# Fitting a nanobody to a DUF6291 protein

How can a binder satisfy charged groups, oily surfaces and exposed backbone within one small patch? The target, a DUF6291 domain-containing protein from Eubacteriales, poses this problem where its helices meet a loop. Polar groups that lose their water need new partners, while nonpolar groups need a close fit.

Target sequence: MRNEKKSFLIYFDNAPMINGLPPEQRGWLFSALLDYGSRVSRENLTSETALSLYPQLDSQAQMVFRFIASTIDRDTQRWLQRQRAGEERRRTREGERPSSSAACSAQALQEQAERERLRRVLELSKGIQ

Starting nanobody: QVQLVESGGGLVQTGDSLRLSCAASGRTSSIKAMGWFRQAPGKERELVAAISGDGDFTYYADFAKGRFTISRDNAKNMLYLRMSSLKPEDTAVYYCAANRSSLFYSSSSEWAYWGQGTQVTVSS

Backbone model:
């Protein structure tokens, strides 16, 4: 619960298809994308099945939703994979019983994981992933 | 804690008009979208019409367009559905629904608050 995905990306090359919609459809599209993106990491939703949830979207807006939502799907799966990998490394370390030589190895691995995590945070702040 | 109470259902003839009302009470300030669903025997509950919290935006299912009008009076916490040119296939239990989201979800499972329903029967 604590590590829920808080955001998704909209790419600049999406602008022509969004701006081609009437202004009210852009508003409904944005609300629908926010609703979908906040749920997809926790629910068994796909971009195809979610369209039936949002009848405010006209046919053009539905096409734009499907395109952007499929990108949200992929980004969310990558995010979930990173969360699982981080939790597995943490669990493995916590489950090991340290001896003097094993404790040194566990410290080194933990320090590596912390450095890699910090590097990822810095890369995300630069907009690199 | 929101309570919804429908009224205005009944037996009418094909071509008649009918107005459904829904009174909302309790913590009504949390309500955004409101809407009407209907359920005919053996069918799933389906969205009929929805209206935004400020009343400025409405949605109608295809079968309702041109025949039904949704409106709300936020000062009185009332939701209305005016139904005209009624047909036998409009026979169903009609439900008032409300939600904390501004989105008009077509799936009934996404709506937080429900009335008990009012029967509308349209004879041929």
């Amino acid at each position: 619960m604590r590590n829920e995905k808080k955001s998704f990306l909209i790419y600049f090359d999406n602008a022509p298809m969004i701006n081609g919609l009437p202004p009210e459809q852009r508003g409904w599209l944005f609300s629908a994308l926010l609703d979908y993106g906040s749920r997809v990491s926790r629910e068994n939703l796909t971009s195809e099945t979610a369209l039936s949830l949002y009848p405010q979207l006209d046919s053009q807006a539905q096409m734009v939703f499907r395109f952007i939502a499929s990108t949200i799907d992929r980004d969310t799966q990558r995010w979930l994979q990173r969360q699982r990998a981080g939790e597995e490394r943490r669990r493995t370390r916590e489950g090991e019983r340290p001896s003097s030589s094993a404790a040194c190895s566990a410290q080194a691995l933990q320090e590596q994981a912390e450095r890699e995590r910090l590097r990822r945070v810095l890369e995300l702040s630069k907009g690199i992933q | 804690q929101v309570q919804l109470v429908e009224s205005g259902g009944g037996l009418v003839q094909t071509g008649d008009s009918l107005r459904l009302s829904c009174a909302a009470s309790g913590r009504t300030s949390s309500i955004k979208a409101m809407g009407w669903f209907r359920q005919a025997p053996g069918k799933e509950r389906e969205l009929v019409a929805a209206i935004s919290g400020d009343g400025d935006f409405t949605y109608y299912a295809d079968f309702a367009k041109g025949r039904f009008t949704i409106s709300r009076d936020n000062a009185k916490n009332m939701l209305y559905l005016r139904m005209s040119s009624l047909k036998p296939e409009d026979t169903a239990v009609y439900y008032c629904a409300a939600n904390r989201s501004s989105l008009f979800y077509s799936s009934s499972s996404e709506w937080a608050y429900w009335g008990q329903g009012t029967q509308v029967t349209v004879s041929s």

All structures and binding effects here are computed predictions, not experimental findings. Numbering runs sequentially along each chain, without an antibody scheme. Each round mutates the baseline, the best design so far.

## Round 1

Q: What follows from changing the binder's serine 102 to valine, in CDR3?

A: The variant comes out ahead in the prediction and becomes the baseline. Ser102 only grazes the target's Trp28 and Gln56, whereas Val102 packs against Trp28 and hydrogen-bonds to Gln56 through its backbone. A branched, nonpolar side chain plausibly suits the indole ring and steadies the loop.

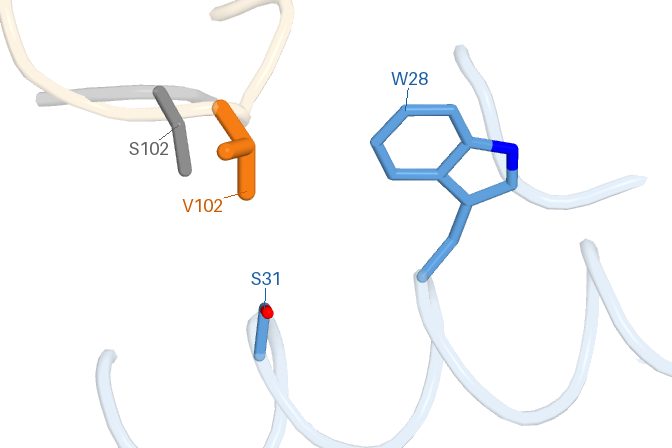
Serine 102 to valine near target Trp28 and Ser31, with the old side chain gray, the new one orange and target residues blue. These views use one predicted model apiece and draw its polar contacts as dashes; the text goes by what most predictions agree on, which may be fewer bonds.

## Round 2

Q: How does tyrosine 105 to arginine, also in CDR3, fare?

A: It ranks far worse. Tyr105 hydrogen-bonds to the target's Asp35 and packs against Asp35 and Tyr54, but the variant cannot be placed reliably. Although arginine can pair with aspartate, a flexible, charged chain is probably a poor substitute for the ring.

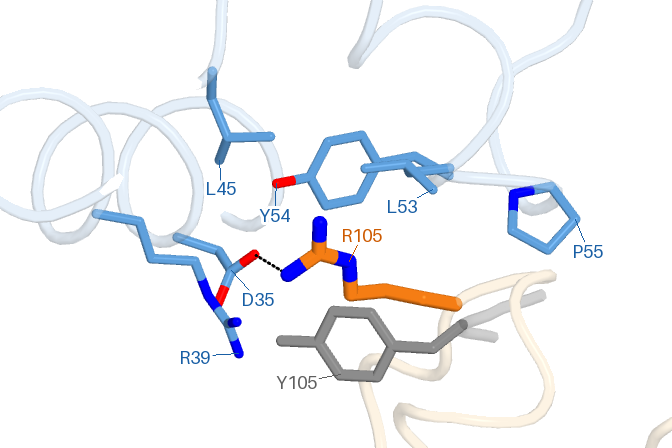
Tyrosine 105 to arginine, with target Asp35, Arg39, Leu53 and Tyr54.

## Round 3

Q: And next door, phenylalanine 104 to arginine?

A: This is predicted to bind far worse, with no dependable binding mode. Phe104 lies against the target's Gln56 and hydrogen-bonds to it through the backbone. Arginine has the same backbone atoms, so the side chain's shape or nonpolar character seems to matter.

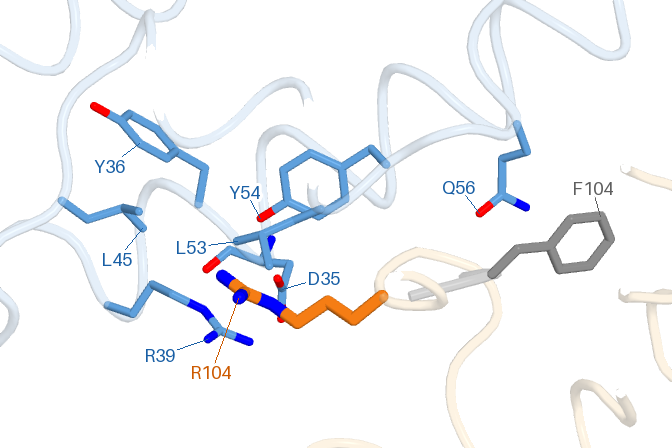
Phenylalanine 104 to arginine, laid onto the earlier design's pose, with target Leu53, Tyr54 and Gln56.

## Round 4

Q: What happens on mutating valine 102 to glycine?

A: The design falls behind in the prediction. Gly102 merely brushes the target's Trp28, and the backbone hydrogen bonds to Gln56 from binder positions 102 and 104 disappear. The binder's Leu103 and Phe104 now pack against Trp28, apparently without compensating. Glycine removes packing surface and may loosen the loop.

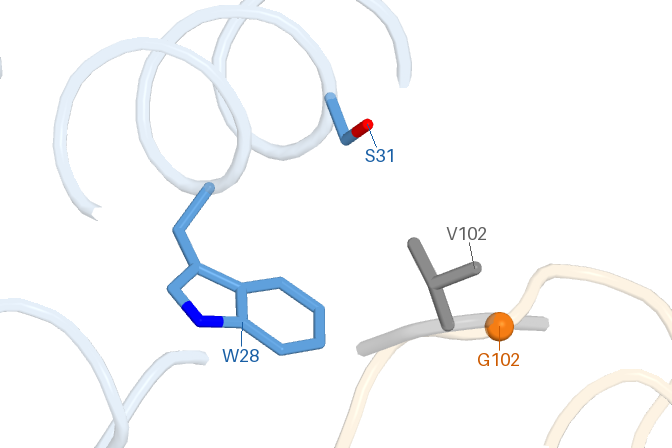
Valine 102 to glycine, with target Trp28 and Ser31.

## Round 5

Q: What about phenylalanine 104 to glycine together with tyrosine 105 to leucine?

A: The pair ranks far worse, and its placement is uncertain. It removes the ring that meets the target's Gln56 and the ring and hydroxyl that meet Tyr54 and Asp35. Either loss could be responsible.

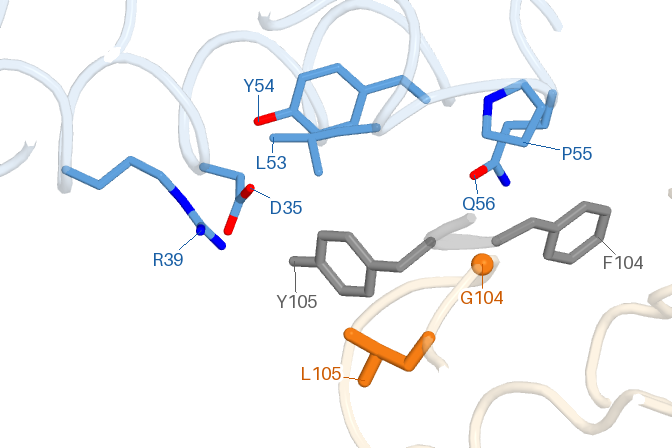
Phenylalanine 104 to glycine and tyrosine 105 to leucine, laid onto the earlier design's pose, with target Asp35, Tyr54 and Gln56.

## Round 6

Q: How does serine 52 to arginine in CDR2 combine with leucine 103 to phenylalanine in CDR3?

A: Predicted binding is much worse, and no convincing complex emerges. In the baseline, the binder's Ser52 skims the target's Trp28, while Leu103 nestles among Ser31, Ala32, Asp35 and Tyr54. Both replacements are larger, so crowding is plausible, though neither is tested alone.

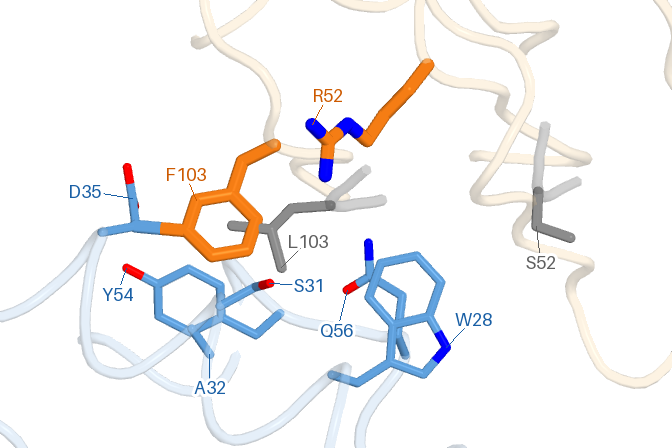
Serine 52 to arginine and leucine 103 to phenylalanine, with target Trp28, Ser31, Ala32, Asp35 and Tyr54.

## Round 7

Q: Where does phenylalanine 104 to serine leave the design?

A: It lands far behind in the prediction, without a trustworthy pose. Serine offers a hydroxyl but little surface to lay against the target's Gln56. As with arginine, polarity does not appear to replace the ring's packing.

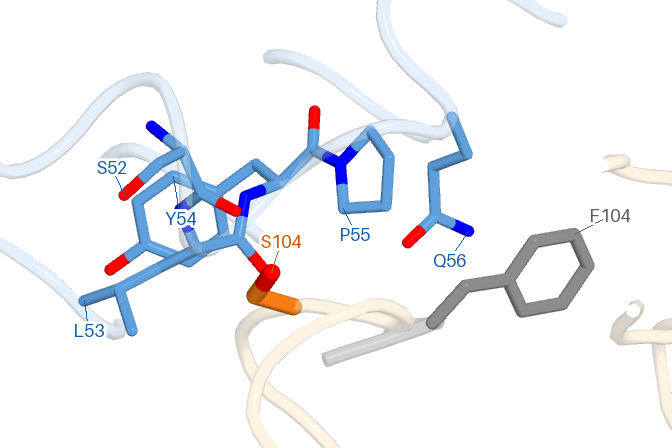
Phenylalanine 104 to serine, laid onto the earlier design's pose, with target Tyr54, Pro55 and Gln56.

## Round 8

Q: What comes of phenylalanine 57 to tryptophan in CDR2, plus phenylalanine 104 to leucine?

A: The variant ranks far worse and has no well-defined position. The baseline's Phe57 packs against the target's Glu24 and Trp28, and Phe104 against Gln56. One ring grows while the other becomes aliphatic, and this round alone cannot separate the effects.

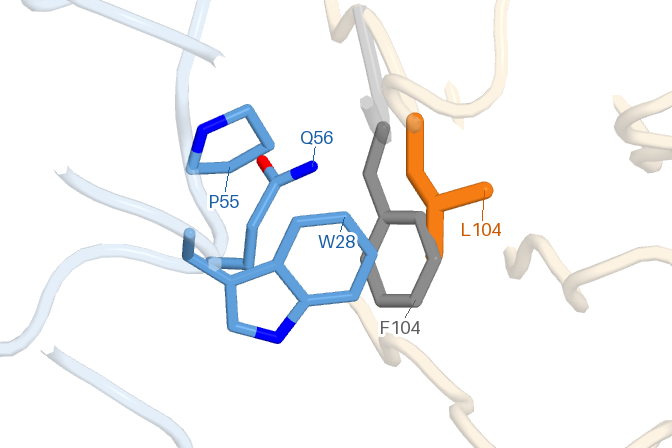
Phenylalanine 104 to leucine, with target Trp28, Pro55 and Gln56.

## Round 9

Q: What is the effect of tyrosine 105 to isoleucine?

A: The design is predicted to bind far worse, and its docking is unresolved. Isoleucine has neither a hydroxyl for the target's Asp35 nor a flat face for Tyr54. Taken with arginine, this suggests that neither charge nor oiliness replaces tyrosine's combination of ring and hydroxyl.

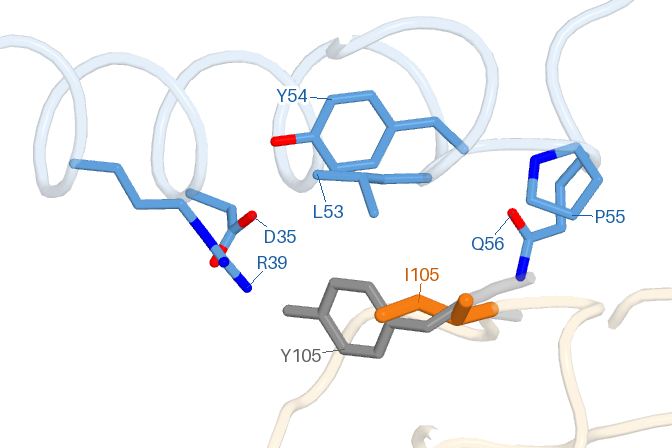
Tyrosine 105 to isoleucine, with target Asp35, Leu53 and Tyr54.

## Round 10

Q: What results from serine 52 to asparagine and tyrosine 59 to lysine in CDR2, with phenylalanine 104 to isoleucine?

A: Together they come out far behind in the prediction, with no reliable arrangement. The binder gives up rings that pack against the target's Pro55 (Tyr59) and Gln56 (Phe104), and enlarges a residue beside Trp28. Lost packing is a reasonable explanation, but no single mutation can be blamed.

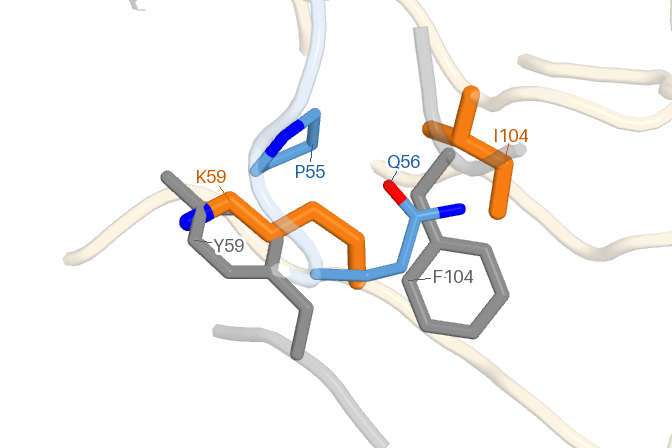
Tyrosine 59 to lysine and phenylalanine 104 to isoleucine, with target Pro55 and Gln56.

## Round 11

Q: How does phenylalanine 104 to leucine do by itself?

A: It ranks worse. The binder shifts, Leu104 makes only glancing contact with the target's Leu53, Pro55 and Gln56, and the backbone hydrogen bonds to Gln56 from binder positions 102 and 104 are lost. Leucine seems only a partial stand-in for the ring. The larger drop in round 8 suggests that Trp57 adds a penalty, at least alongside Leu104.

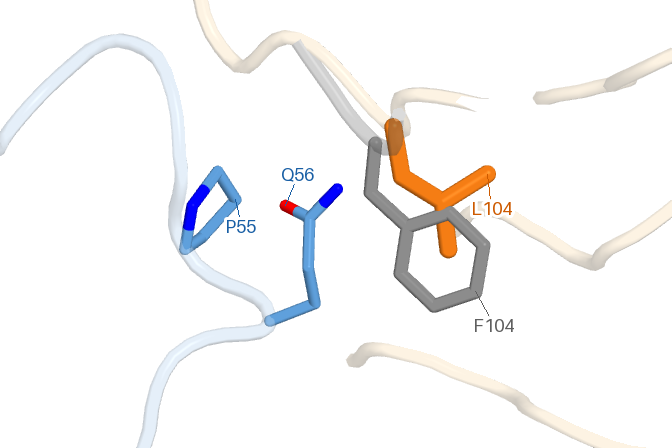
Phenylalanine 104 to leucine, with target Pro55 and Gln56.

## Round 12

Q: What about serine 52 to threonine, with arginine 100 to glutamate and glutamate 110 to leucine in CDR3?

A: This set is predicted to bind better and becomes the baseline. The binder's Thr52, with its added methyl, packs against the target's Trp28. Leu110 trades a salt bridge with the target's Arg39 for packing against Arg39 and Leu53. Position 100 has no consistent contact before or after.

Elsewhere in the binder, Phe57 gains contact with Gln56 and Tyr105 with Leu53, while Ser106 loses contact with Pro55. Added packing may outweigh the salt bridge, since water weakens exposed ion pairs, but the credit belongs to the set.

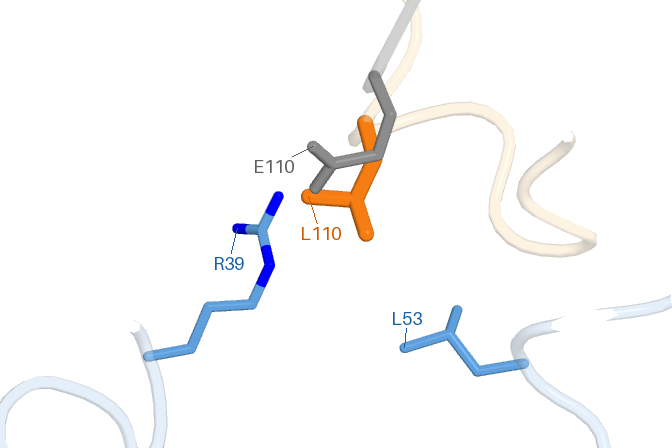
Glutamate 110 to leucine, with target Arg39 and Leu53.

## Round 13

Q: What does phenylalanine 104 to tryptophan do?

A: It ranks far worse, with no credible pose. Phe104 in this baseline packs against the target's Pro55 and Gln56 and keeps its backbone bond to Gln56. The larger indole may not fit, so aromatic character alone appears insufficient.

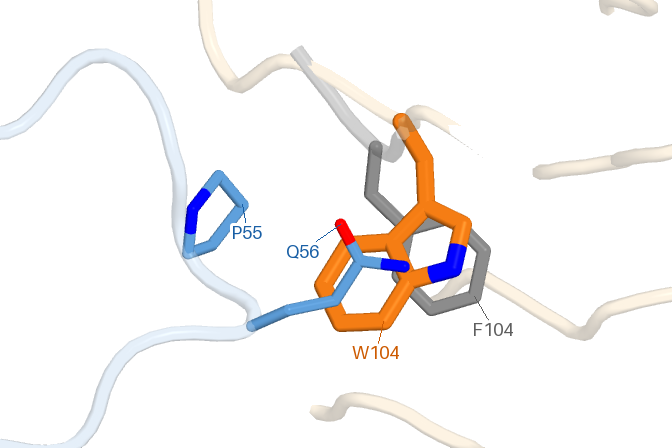
Phenylalanine 104 to tryptophan, laid onto the earlier design's pose, with target Pro55 and Gln56.

## Round 14

Q: How do aspartate 56 to serine in CDR2 and serine 106 to asparagine in CDR3 fare?

A: They come out ahead in the prediction and are carried forward. Like serine, the binder's Asn106 hydrogen-bonds to the backbone of the target's Ser52 and pairs backbone to backbone with Leu53, but it also packs against Pro55. The binder's Ser56 lightly touches the target's Glu24, whereas Asp56 has no steady contact. Extra packing or the removal of a negative charge near Glu24 could each help.

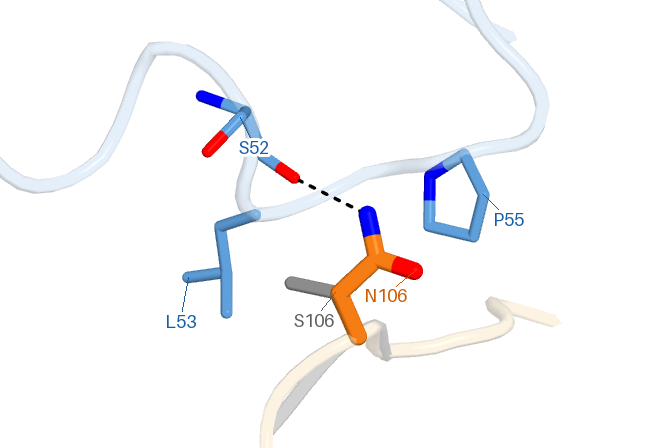
Serine 106 to asparagine, with target Ser52, Leu53 and Pro55.

## Round 15

Q: What follows from tyrosine 59 to methionine, valine 102 to glutamate and asparagine 106 to serine?

A: Predicted binding is worse. Met59 still packs against the target's Pro55, and Glu102 retains the Trp28 packing and the backbone bond to Gln56. Ser106 keeps its hydrogen bonds but packs against Leu53 instead of Pro55. Such similar contacts explain little, though a carboxylate beside Trp28 might be costly.

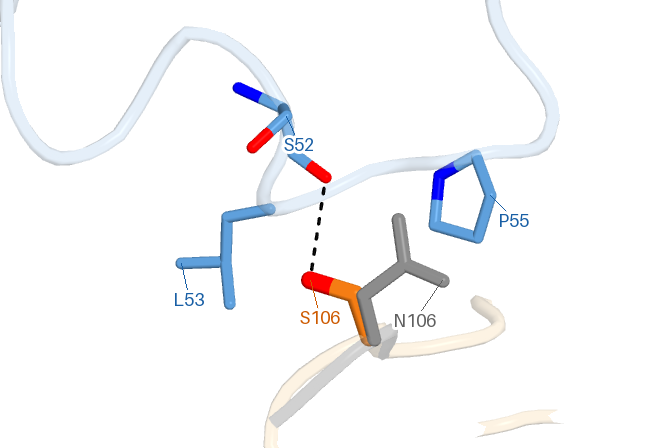
Asparagine 106 to serine, with target Ser52, Leu53 and Pro55.

## Round 16

Q: And threonine 52 to alanine, tyrosine 59 to phenylalanine and phenylalanine 104 to isoleucine?

A: The combination ranks far worse. Ala52 no longer packs against the target's Trp28, the binder's framework Leu47 loses contact with Pro55, and Phe57 with Glu24. Yet Phe59 and Ile104 preserve their predecessors' contacts with the target loop. A looser overall fit is possible, but its cause is not isolated.

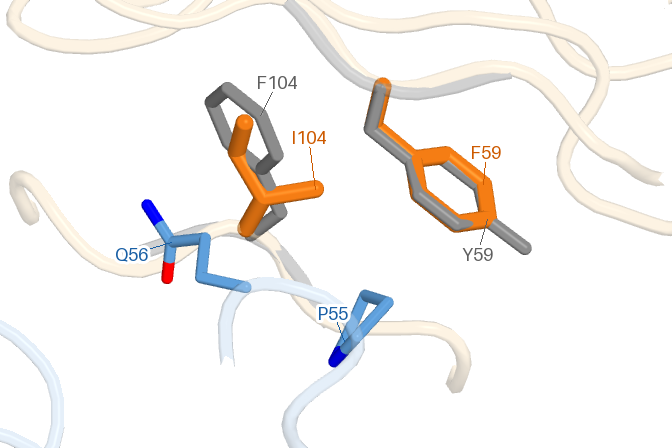
Tyrosine 59 to phenylalanine and phenylalanine 104 to isoleucine, with the old binder laid onto the new pose, beside target Pro55 and Gln56.

## What this target wants

The best design comes from round 14 and ranks far better than the start, with a confidently predicted interface. Its new residues are Thr52, Ser56, Glu100, Val102, Asn106 and Leu110.

Final nanobody: QVQLVESGGGLVQTGDSLRLSCAASGRTSSIKAMGWFRQAPGKERELVAAITGDGSFTYYADFAKGRFTISRDNAKNMLYLRMSSLKPEDTAVYYCAANESVLFYNSSSLWAYWGQGTQVTVSS

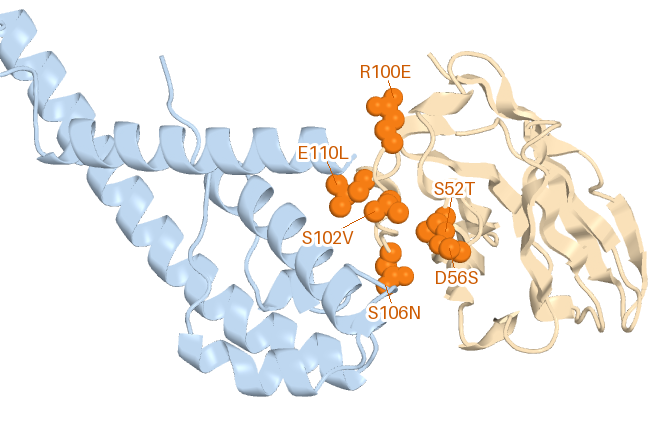
The whole final complex, with the target pale blue, the binder pale orange and side chains that differ from the start as orange spheres.

The predictions favor a CDR3 core of two specific rings. Binder Phe104 lies against the target's Pro55 and Gln56, while Tyr105 packs against Leu53 and Tyr54 and hydrogen-bonds to Asp35 and Arg39. Beside them, compact, nonpolar Val102 covers the target's Trp28 and bonds through its backbone to Gln56, and Leu103 fits among Trp28, Ser31, Ala32, Asp35 and Tyr54.

Around this core, the evidence comes from combined mutations and is less specific. It favors small Thr52 and aromatic Phe57 against the target's Trp28, Tyr59 with Leu47 against Pro55, neutral Ser56 near Glu24, polar Asn106 along the loop backbone, and nonpolar Leu110 against Arg39 and Leu53.

The predictions disfavor every tested replacement of the binder's Phe104 or Tyr105, whether charged, smaller or larger, as well as glycine at 102. Extra bulk at 57 or 103 and charge at 52, 59 or 102 also warrant caution, although these appear only in combinations.